The starting design was a nanobody directed at the UPF0235 protein FI711_00055 from the SAR202 cluster.

Target sequence: MPLKKSESPQLPEAQSKEARCVLKVRVQAKASKNLVEGYVGDTFRLQVTAPPENGKANAAVIALLAAALDINRSRLTIIKGTRSRDKIVGVESLTLEEAGRRLTSATQ

Starting nanobody: QVQLVESGGGLVQAGGSLRLSCTASGRTYGILTTAWFRQAPGKERDRVSAISRSGISTWYHDSVKGRFTISRDNAKNTVYLQMNSLKPEDTAVYYCAATAFGIDASESEYEYWGQGTQVTVSS

Predicted structure:
């Protein structure tokens, strides 16, 4: 989320259901297990057993994040980094603050 | 690695109740989505109920809805299945299983399985 979008033009409680955010994610593919590791700086780290080829790792990343955020997979989209370990993932209908809270809880 | 241990099975009369427990131990990296499966002799294994990491999301097979309640106590790394109004058709080995994925995970995505606990419901 661009934190410097001043006070975010939020009419905003009415629009919080339509709120979106983006997450910075770092992925280890072909790992020994599927797990969420936690934040290092502003980047959320996770591991998937799926190989990087043919979108398999990307599908697993979406599934793992959906579970950690406790939302349906359809609310997540990889916006950038389809072929990279460093990805930008879009999240529908969830603020960055709430997403961060949920991800932190999932790594306890 | 994660180890799951079920307890609470046994013999009970129809109409009775049992509470199953599934306790996770070993090297865990957080709380996992957990489900109960059951398998009766000669039948395919079926998912009975599931609960998300936070406990906010739950799912029940239609055959147990209203009678079974899944819950969790994450401080104890334990998931419970309260089984009320038991019927002979509920007789099966009950397995707990866990996955890093969500409630919508397929059975094959459940990476960790307990050994099972027998539930027998007599008329």
């Amino acid at each position: 989320m661009p934190l410097k979008k001043s006070e975010s033009p939020q009419l905003p409680e009415a629009q919080s259901k339509e709120a979106r955010c983006v997450l910075k994610v770092r992925v280890q593919a072909k790992a020994s297990k599927n797990l969420v590791e936690g934040y290092v700086g502003d980047t959320f780290r996770l591991q998937v057993t799926a190989p990087p080829e043919n979108g398999k790792a990307n599908a697993a990343v979406i599934a793992l994040l959906a579970a950690a955020l406790d939302i349906n997979r359809s609310r997540l989209t990889i916006i950038k980094g389809t072929r990279s370990r460093d990805k930008i993932v879009g999240v529908e209908s969830l603020t960055l603050e709430e997403a961060g809270r949920r991800l932190t809880s999932a790594t306890q | 690695q994660v180890q799951l241990v079920e307890s609470g099975g046994g013999l009970v009369q129809a109409g009775g109740s049992l509470r199953l427990s599934c306790t996770a131990s070993g090297r865990t990296y957080g709380i996992l989505t957990t489900a109960w499966f059951r398998q009766a002799p000669g039948k395919e294994r079926d998912r009975v109920s599931a609960i998300s990491r936070s406990g906010i999301s739950t799912w029940y097979h239609d055959s147990v809805k209203g009678r079974f309640t899944i819950s969790r106590d994450n401080a104890k790394n334990t998931v419970y299945l309260q089984m009320n109004s038991l019927k002979p058709e509920d007789t099966a080995v009950y397995y707990c299983a866990a996955t890093a994925f969500g409630i919508d995970a397929s059975e094959s995505e459940y990476e960790y399985w307990g050994q099972g606990t027998q539930v027998t419901v007599s008329s």

Residues are numbered sequentially along each chain, not by an antibody scheme. All structures were generated by a model and all binding effects predicted from them, with nothing measured.

The nanobody sat against a largely helical surface. In CDR2, S52, S54 and S57 hydrogen-bonded to the target's loop residue D70, and R53 to the backbone of target A106. In CDR3, F101 lay against target N34 and the helix residues A60, A63 and L64. A100 and E111 also met target N34, while D104 and E109 formed salt bridges with target R73. From CDR1, Y29 rested on target K33 and L35. Each candidate was made from, and compared with, the best design up to that point, called the template.

## Candidate 1: CDR2

R53W/I56R/S57T came out ahead in the prediction and became the template. The pose shifted, and in place of the arginine's backbone bond, W53 hydrogen-bonded to the backbone of target A67 and A68 and lay against target S105 and A106. An indole suits such a surface, since it can cover small side chains while donating a hydrogen bond.

I56 had only grazed target D70, whereas R56 formed a salt bridge with it, though it also leaned on the like-charged target R102. T57 kept the serine's bond to D70 and added contact with target L11. This candidate alone could not apportion the gain among the mutations.

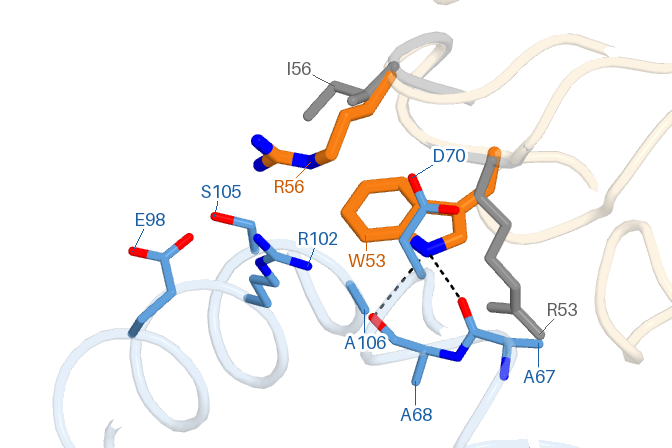
R53W and I56R near target A67, A68, D70, R102, S105 and A106, with the old binder laid onto the new pose, old side chains gray, new ones orange and target residues blue. Here and below, any dashes link polar atoms that lie close in one sampled model; the text counts only contacts that most of the models share.

## Candidate 2: Positions 101, 103 and 104

F101L/I103Y/D104L ranked far worse, and no reliable pose emerged. In the template, these CDR3 positions all met the target: F101 at N34, A63 and L64, I103 at P9 and L11, and D104 at R73. Leucine offers less surface than phenylalanine and cannot replace aspartate in a salt bridge, while tyrosine needs more room than isoleucine. Any of these could have contributed.

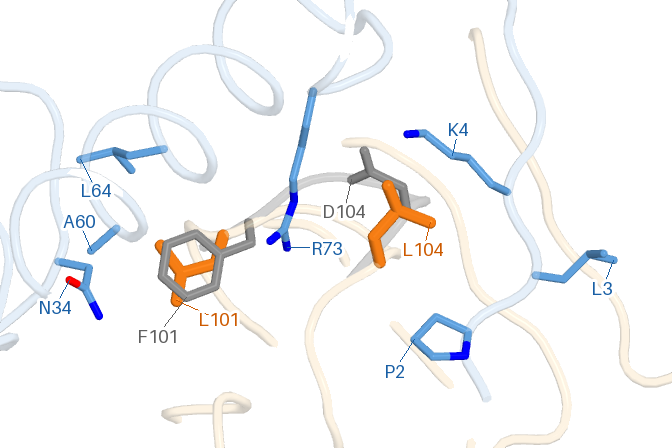
F101L and D104L with target residues including N34, A60, L64 and R73.

## Candidate 3: Positions 54, 56 and 104

S54G/R56K/D104E brought a large predicted loss and could not be placed with confidence. Glycine removed the hydroxyl that S54 had offered target D70. The other mutations preserved charge but altered the shape or reach of the side chains paired with target D70 and R73. Keeping the charges was thus not enough, though the responsible mutation remained unknown.

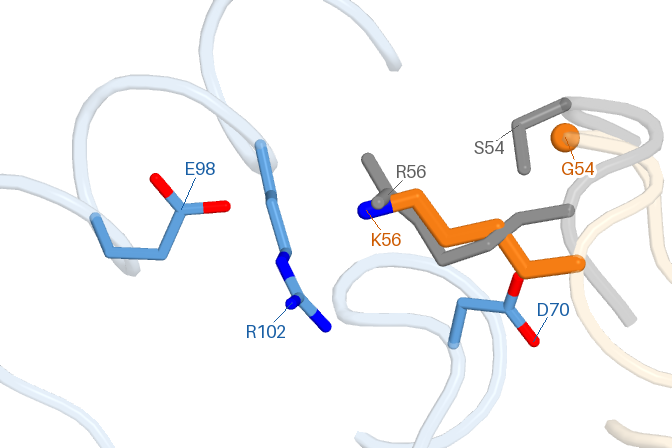
R56K and S54G beside target D70, E98 and R102.

## Candidate 4: Position 29

Y29E improved predicted binding and was carried forward. In the template, this CDR1 tyrosine no longer had a consistent partner, and the glutamate only brushed target A106. However, the pose shifted, bringing binder L32 against target A67 and A68, and binder W53 against target R102. The benefit may have come from this new seating, with leucine covering the nonpolar alanines, more than from any bond made by E29.

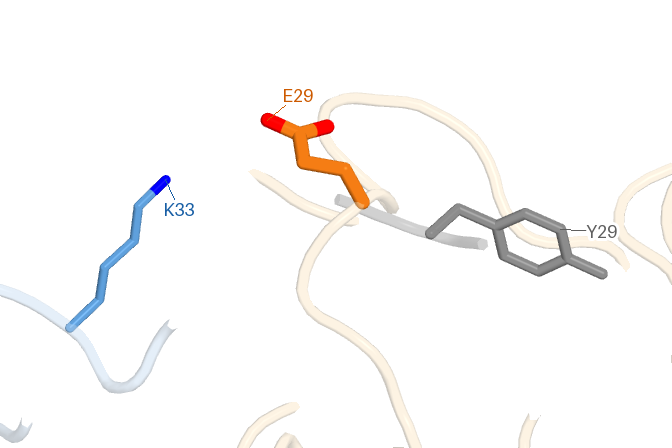
Y29E near target K33, with the old binder laid onto the new pose.

## Candidate 5: Leucine at 105

With A105L, the design fell far behind in the prediction and lacked a dependable pose. Binder A105 had made no lasting contact with the target, so lost contacts could not explain this. It directly follows D104 in CDR3, and a larger side chain may have disturbed the loop near target R73.

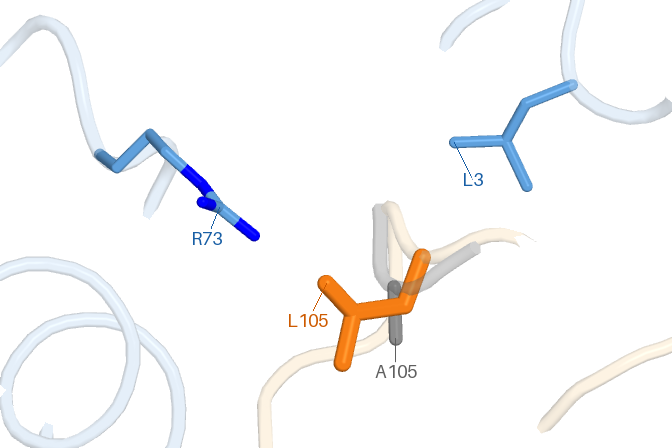
A105L near target L3 and R73, with the variant laid onto the earlier design's pose.

## Candidate 6: Positions 54 and 104

S54D/D104Q was predicted to destabilize the complex greatly, and the model settled on no convincing arrangement. Aspartate put a negative charge where S54 had hydrogen-bonded to the acidic target D70. Glutamine removed the charge with which D104 had paired with target R73. Both were chemically unfavorable, but their effects could not be separated.

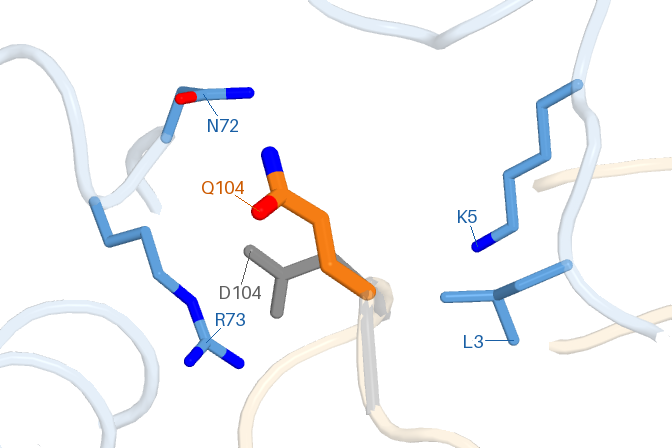
D104Q near target L3, K5, N72 and R73, with the variant laid onto the earlier design's pose.

## Candidate 7: Position 99

T99G left predicted binding essentially unchanged, and the template stood. Neither residue at this CDR3 position engaged the target consistently. The threonine side chain appeared dispensable, although removing it offered no advantage.

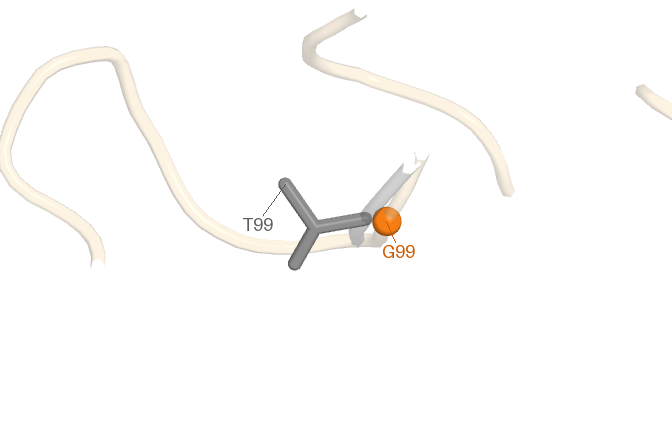
T99G, with no target residue close enough to be drawn.

## Candidate 8: Position 102

G102S ranked far worse. Binder G102 had lightly touched target A63 and A67. The serine made a backbone-to-backbone hydrogen bond with A63, lay against target A66 and A67, and hydrogen-bonded to target R73. Elsewhere, binder F101 reached target A60 and binder D104 and E109 gained interactions with R73, while W53 lost its contact with target R102.

This richer set of contacts did not explain the loss. Glycine may have allowed a backbone shape or a close approach to the helix that serine could match only with strain.

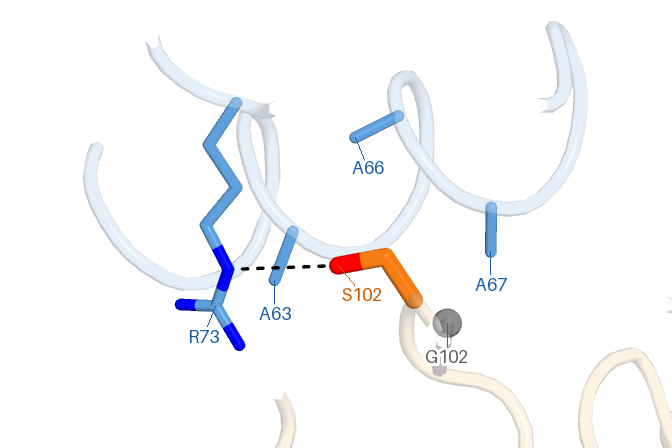
G102S against target A63, A66, A67 and R73.

## Candidate 9: Phenylalanine at 105

A105F sharply reduced predicted binding and yielded no trustworthy pose. As with leucine, a bulky hydrophobic group replaced an alanine that had no regular target partner. The two results suggested that this part of CDR3 had little room to spare.

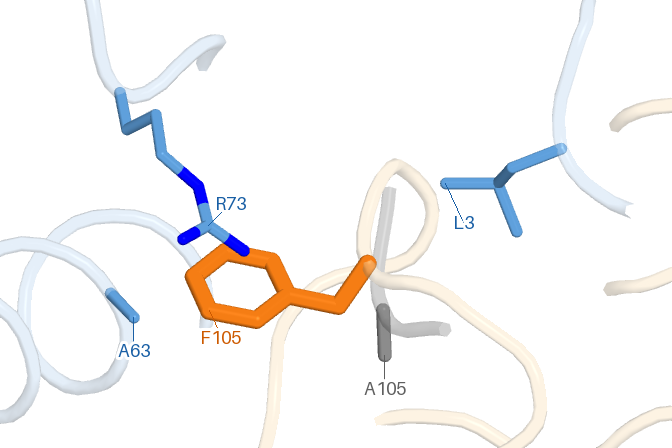
A105F near target L3, A63 and R73, with the variant laid onto the earlier design's pose.

## Candidate 10: Positions 28 and 103

T28G/I103V gave a predicted gain and became the template. Position 28 in CDR1 and position 103 in CDR3 had no persistent target contact before or after, I103 having lost its earlier partners by this stage. The contacts therefore offered no explanation. Smaller side chains may have let the loops settle more easily, but neither mutation was tested alone.

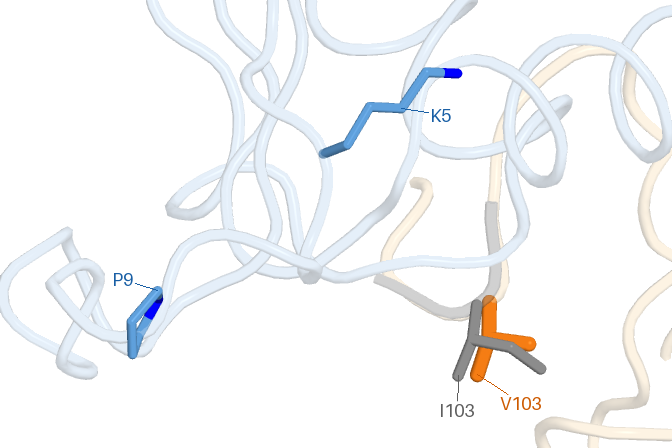
I103V near target K5 and P9.

## Candidate 11: Position 53

W53V came out behind in the prediction. The tryptophan had bonded to the backbone of target A67 and A68 and covered target A68, R102, S105 and A106. Valine, short and without a side-chain donor, kept none of this. Binder E29 gained a salt bridge with target K33, and binder L32 and R56 gained packing against target A106 and D70, respectively, but these apparently did not compensate. This single mutation supported a real role for the indole in the modelled interface.

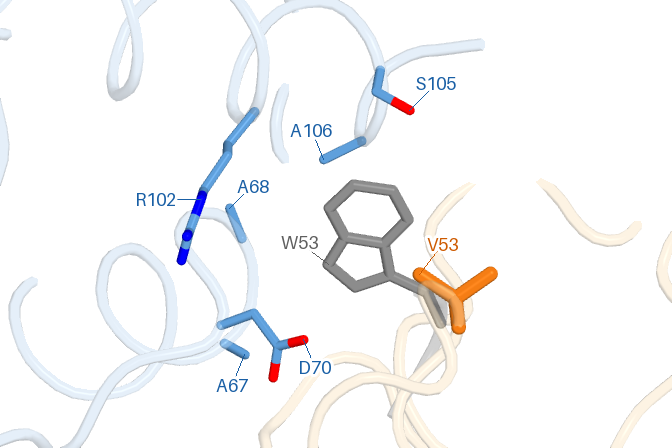
W53V facing target A67, A68, D70, R102, S105 and A106.

## Candidate 12: Position 30

G30R made no appreciable difference to predicted binding and was not kept. In CDR1, G30 had just reached target L35. The arginine extended along target L35, V36 and T107 and hydrogen-bonded to the T107 backbone, while binder E29 formed a salt bridge with target K33. The cost of ordering and partly desolvating a long, charged side chain may have offset these additions.

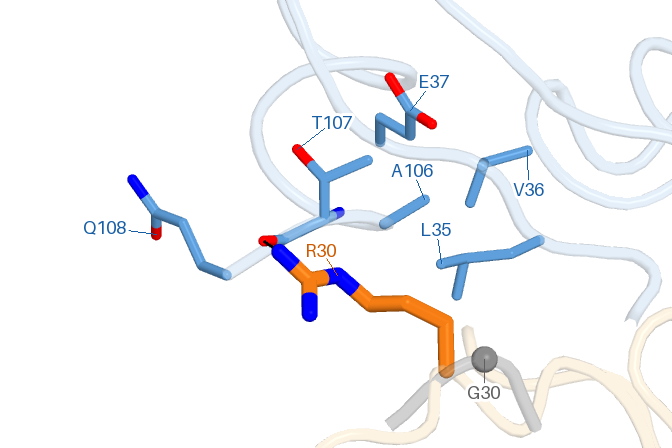
G30R beside target L35, V36, E37, A106, T107 and Q108.

## Candidate 13: Position 57

T57S, a return to the starting residue, ranked about level with the template, which retained threonine. Both side chains hydrogen-bonded to target D70. Their shared hydroxyl seemed sufficient, with threonine's methyl group adding little in this setting.

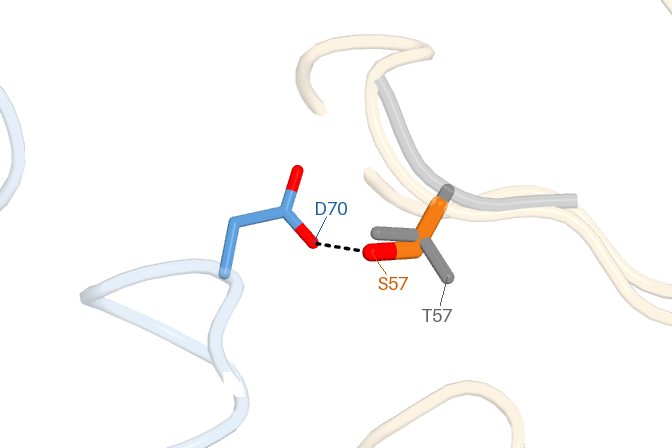
T57S next to target D70.

## Candidate 14: Glycine at 105

Predicted binding was reduced by A105G, though less severely than by leucine or phenylalanine. Glycine made a glancing contact with target R73, where alanine had made no consistent one. Alanine was thus the best residue tried here, perhaps because it was small enough to fit yet restrained the backbone more than glycine.

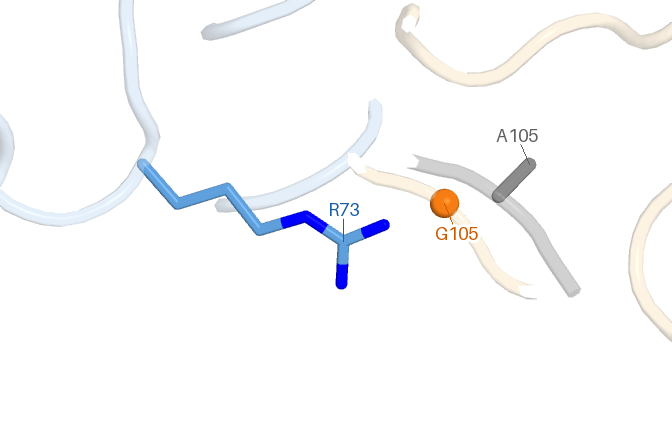
A105G near target R73.

## Candidate 15: Positions 100, 102 and 104

A100Q/G102W/D104S produced a large predicted loss, with no credible pose. Glutamine enlarged the residue resting on target N34, tryptophan added great bulk where glycine had skimmed target A67, and serine gave up the salt bridge to target R73. Crowding at binder position 102 would agree with the G102S result, but the other mutations might also have mattered.

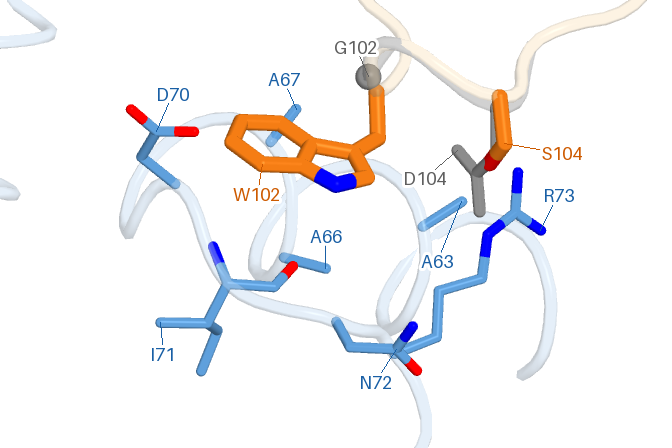
G102W and D104S near target A63, A66, A67, D70 and R73, with the variant laid onto the earlier design's pose.

## Candidate 16: Positions 53 and 100

W53I/A100L fell well behind in the prediction, and its placement was uncertain. Like valine, isoleucine lacked the indole's breadth and its ability to bond to the target backbone at A67 and A68. Leucine meanwhile put a larger nonpolar group beside the polar target N34. The loss exceeded that of W53V, hinting at an added cost at position 100 without isolating it.

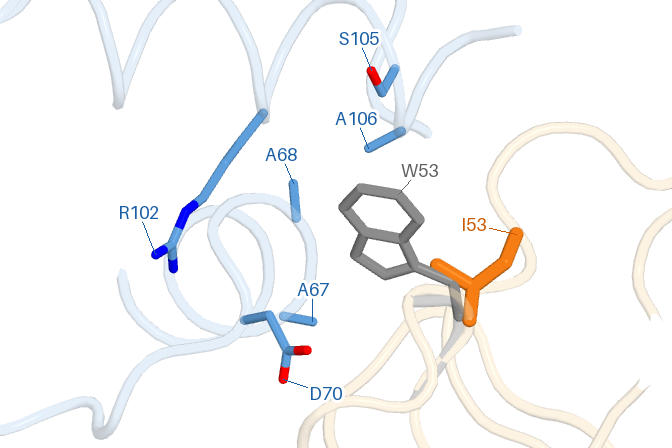
W53I near target A67, A68, D70, R102, S105 and A106, with the variant laid onto the earlier design's pose.

## Candidate 17: Position 56

After R56L, predicted binding was about the same, so arginine stayed. The pose shifted, and leucine only grazed target D70, giving up both the salt bridge and the contact with target R102. Relief of repulsion from R102 may have balanced the lost attraction to D70. In this template, the salt bridge did not appear essential.

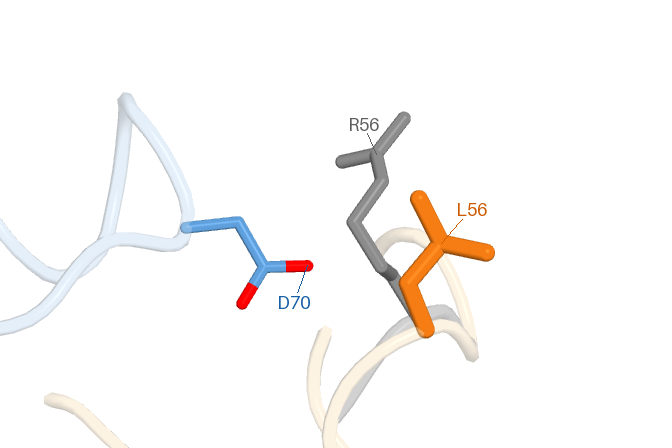
R56L near target D70, with the old binder laid onto the new pose.

## The resulting design and the target's preferences

The best design overall was candidate 10, which carried T28G/Y29E/R53W/I56R/S57T/I103V. It ranked far better than the start, and its interface was predicted with confidence.

Final nanobody: QVQLVESGGGLVQAGGSLRLSCTASGRGEGILTTAWFRQAPGKERDRVSAISWSGRTTWYHDSVKGRFTISRDNAKNTVYLQMNSLKPEDTAVYYCAATAFGVDASESEYEYWGQGTQVTVSS

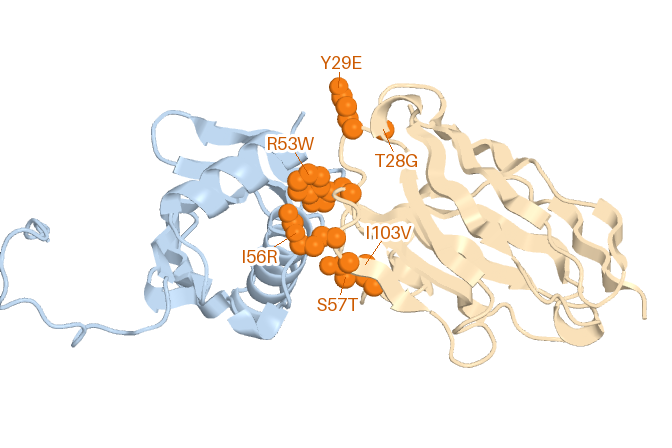
The whole final complex, with the target pale blue, the binder pale orange and side chains that differ from the start as orange spheres.

The predictions favored covering the target's alanine-rich helical surface. The clearest case was binder W53, whose large ring and hydrogen-bond donor served target A67, A68, R102, S105 and A106. Binder L32 added nonpolar cover over target A67 and A68, F101 lay on target N34, A63 and L64, and the small A100 rested against N34. Glutamate was preferred to tyrosine at binder position 29, probably for its effect on the pose.

The favored designs surrounded target D70 with hydroxyls from binder S52, S54 and either threonine or serine at 57, while position 56 accepted arginine or leucine. They also paired binder D104 with target R73. Every candidate that replaced D104 ranked far worse, although each carried other mutations too.

The predictions argued against short aliphatic residues at binder position 53, against adding a side chain at G102, and against either enlarging A105 or reducing it to glycine. Extra contacts alone were no guide to predicted binding, which favored broad aromatic cover from CDR2 and small residues at these tight points of CDR3.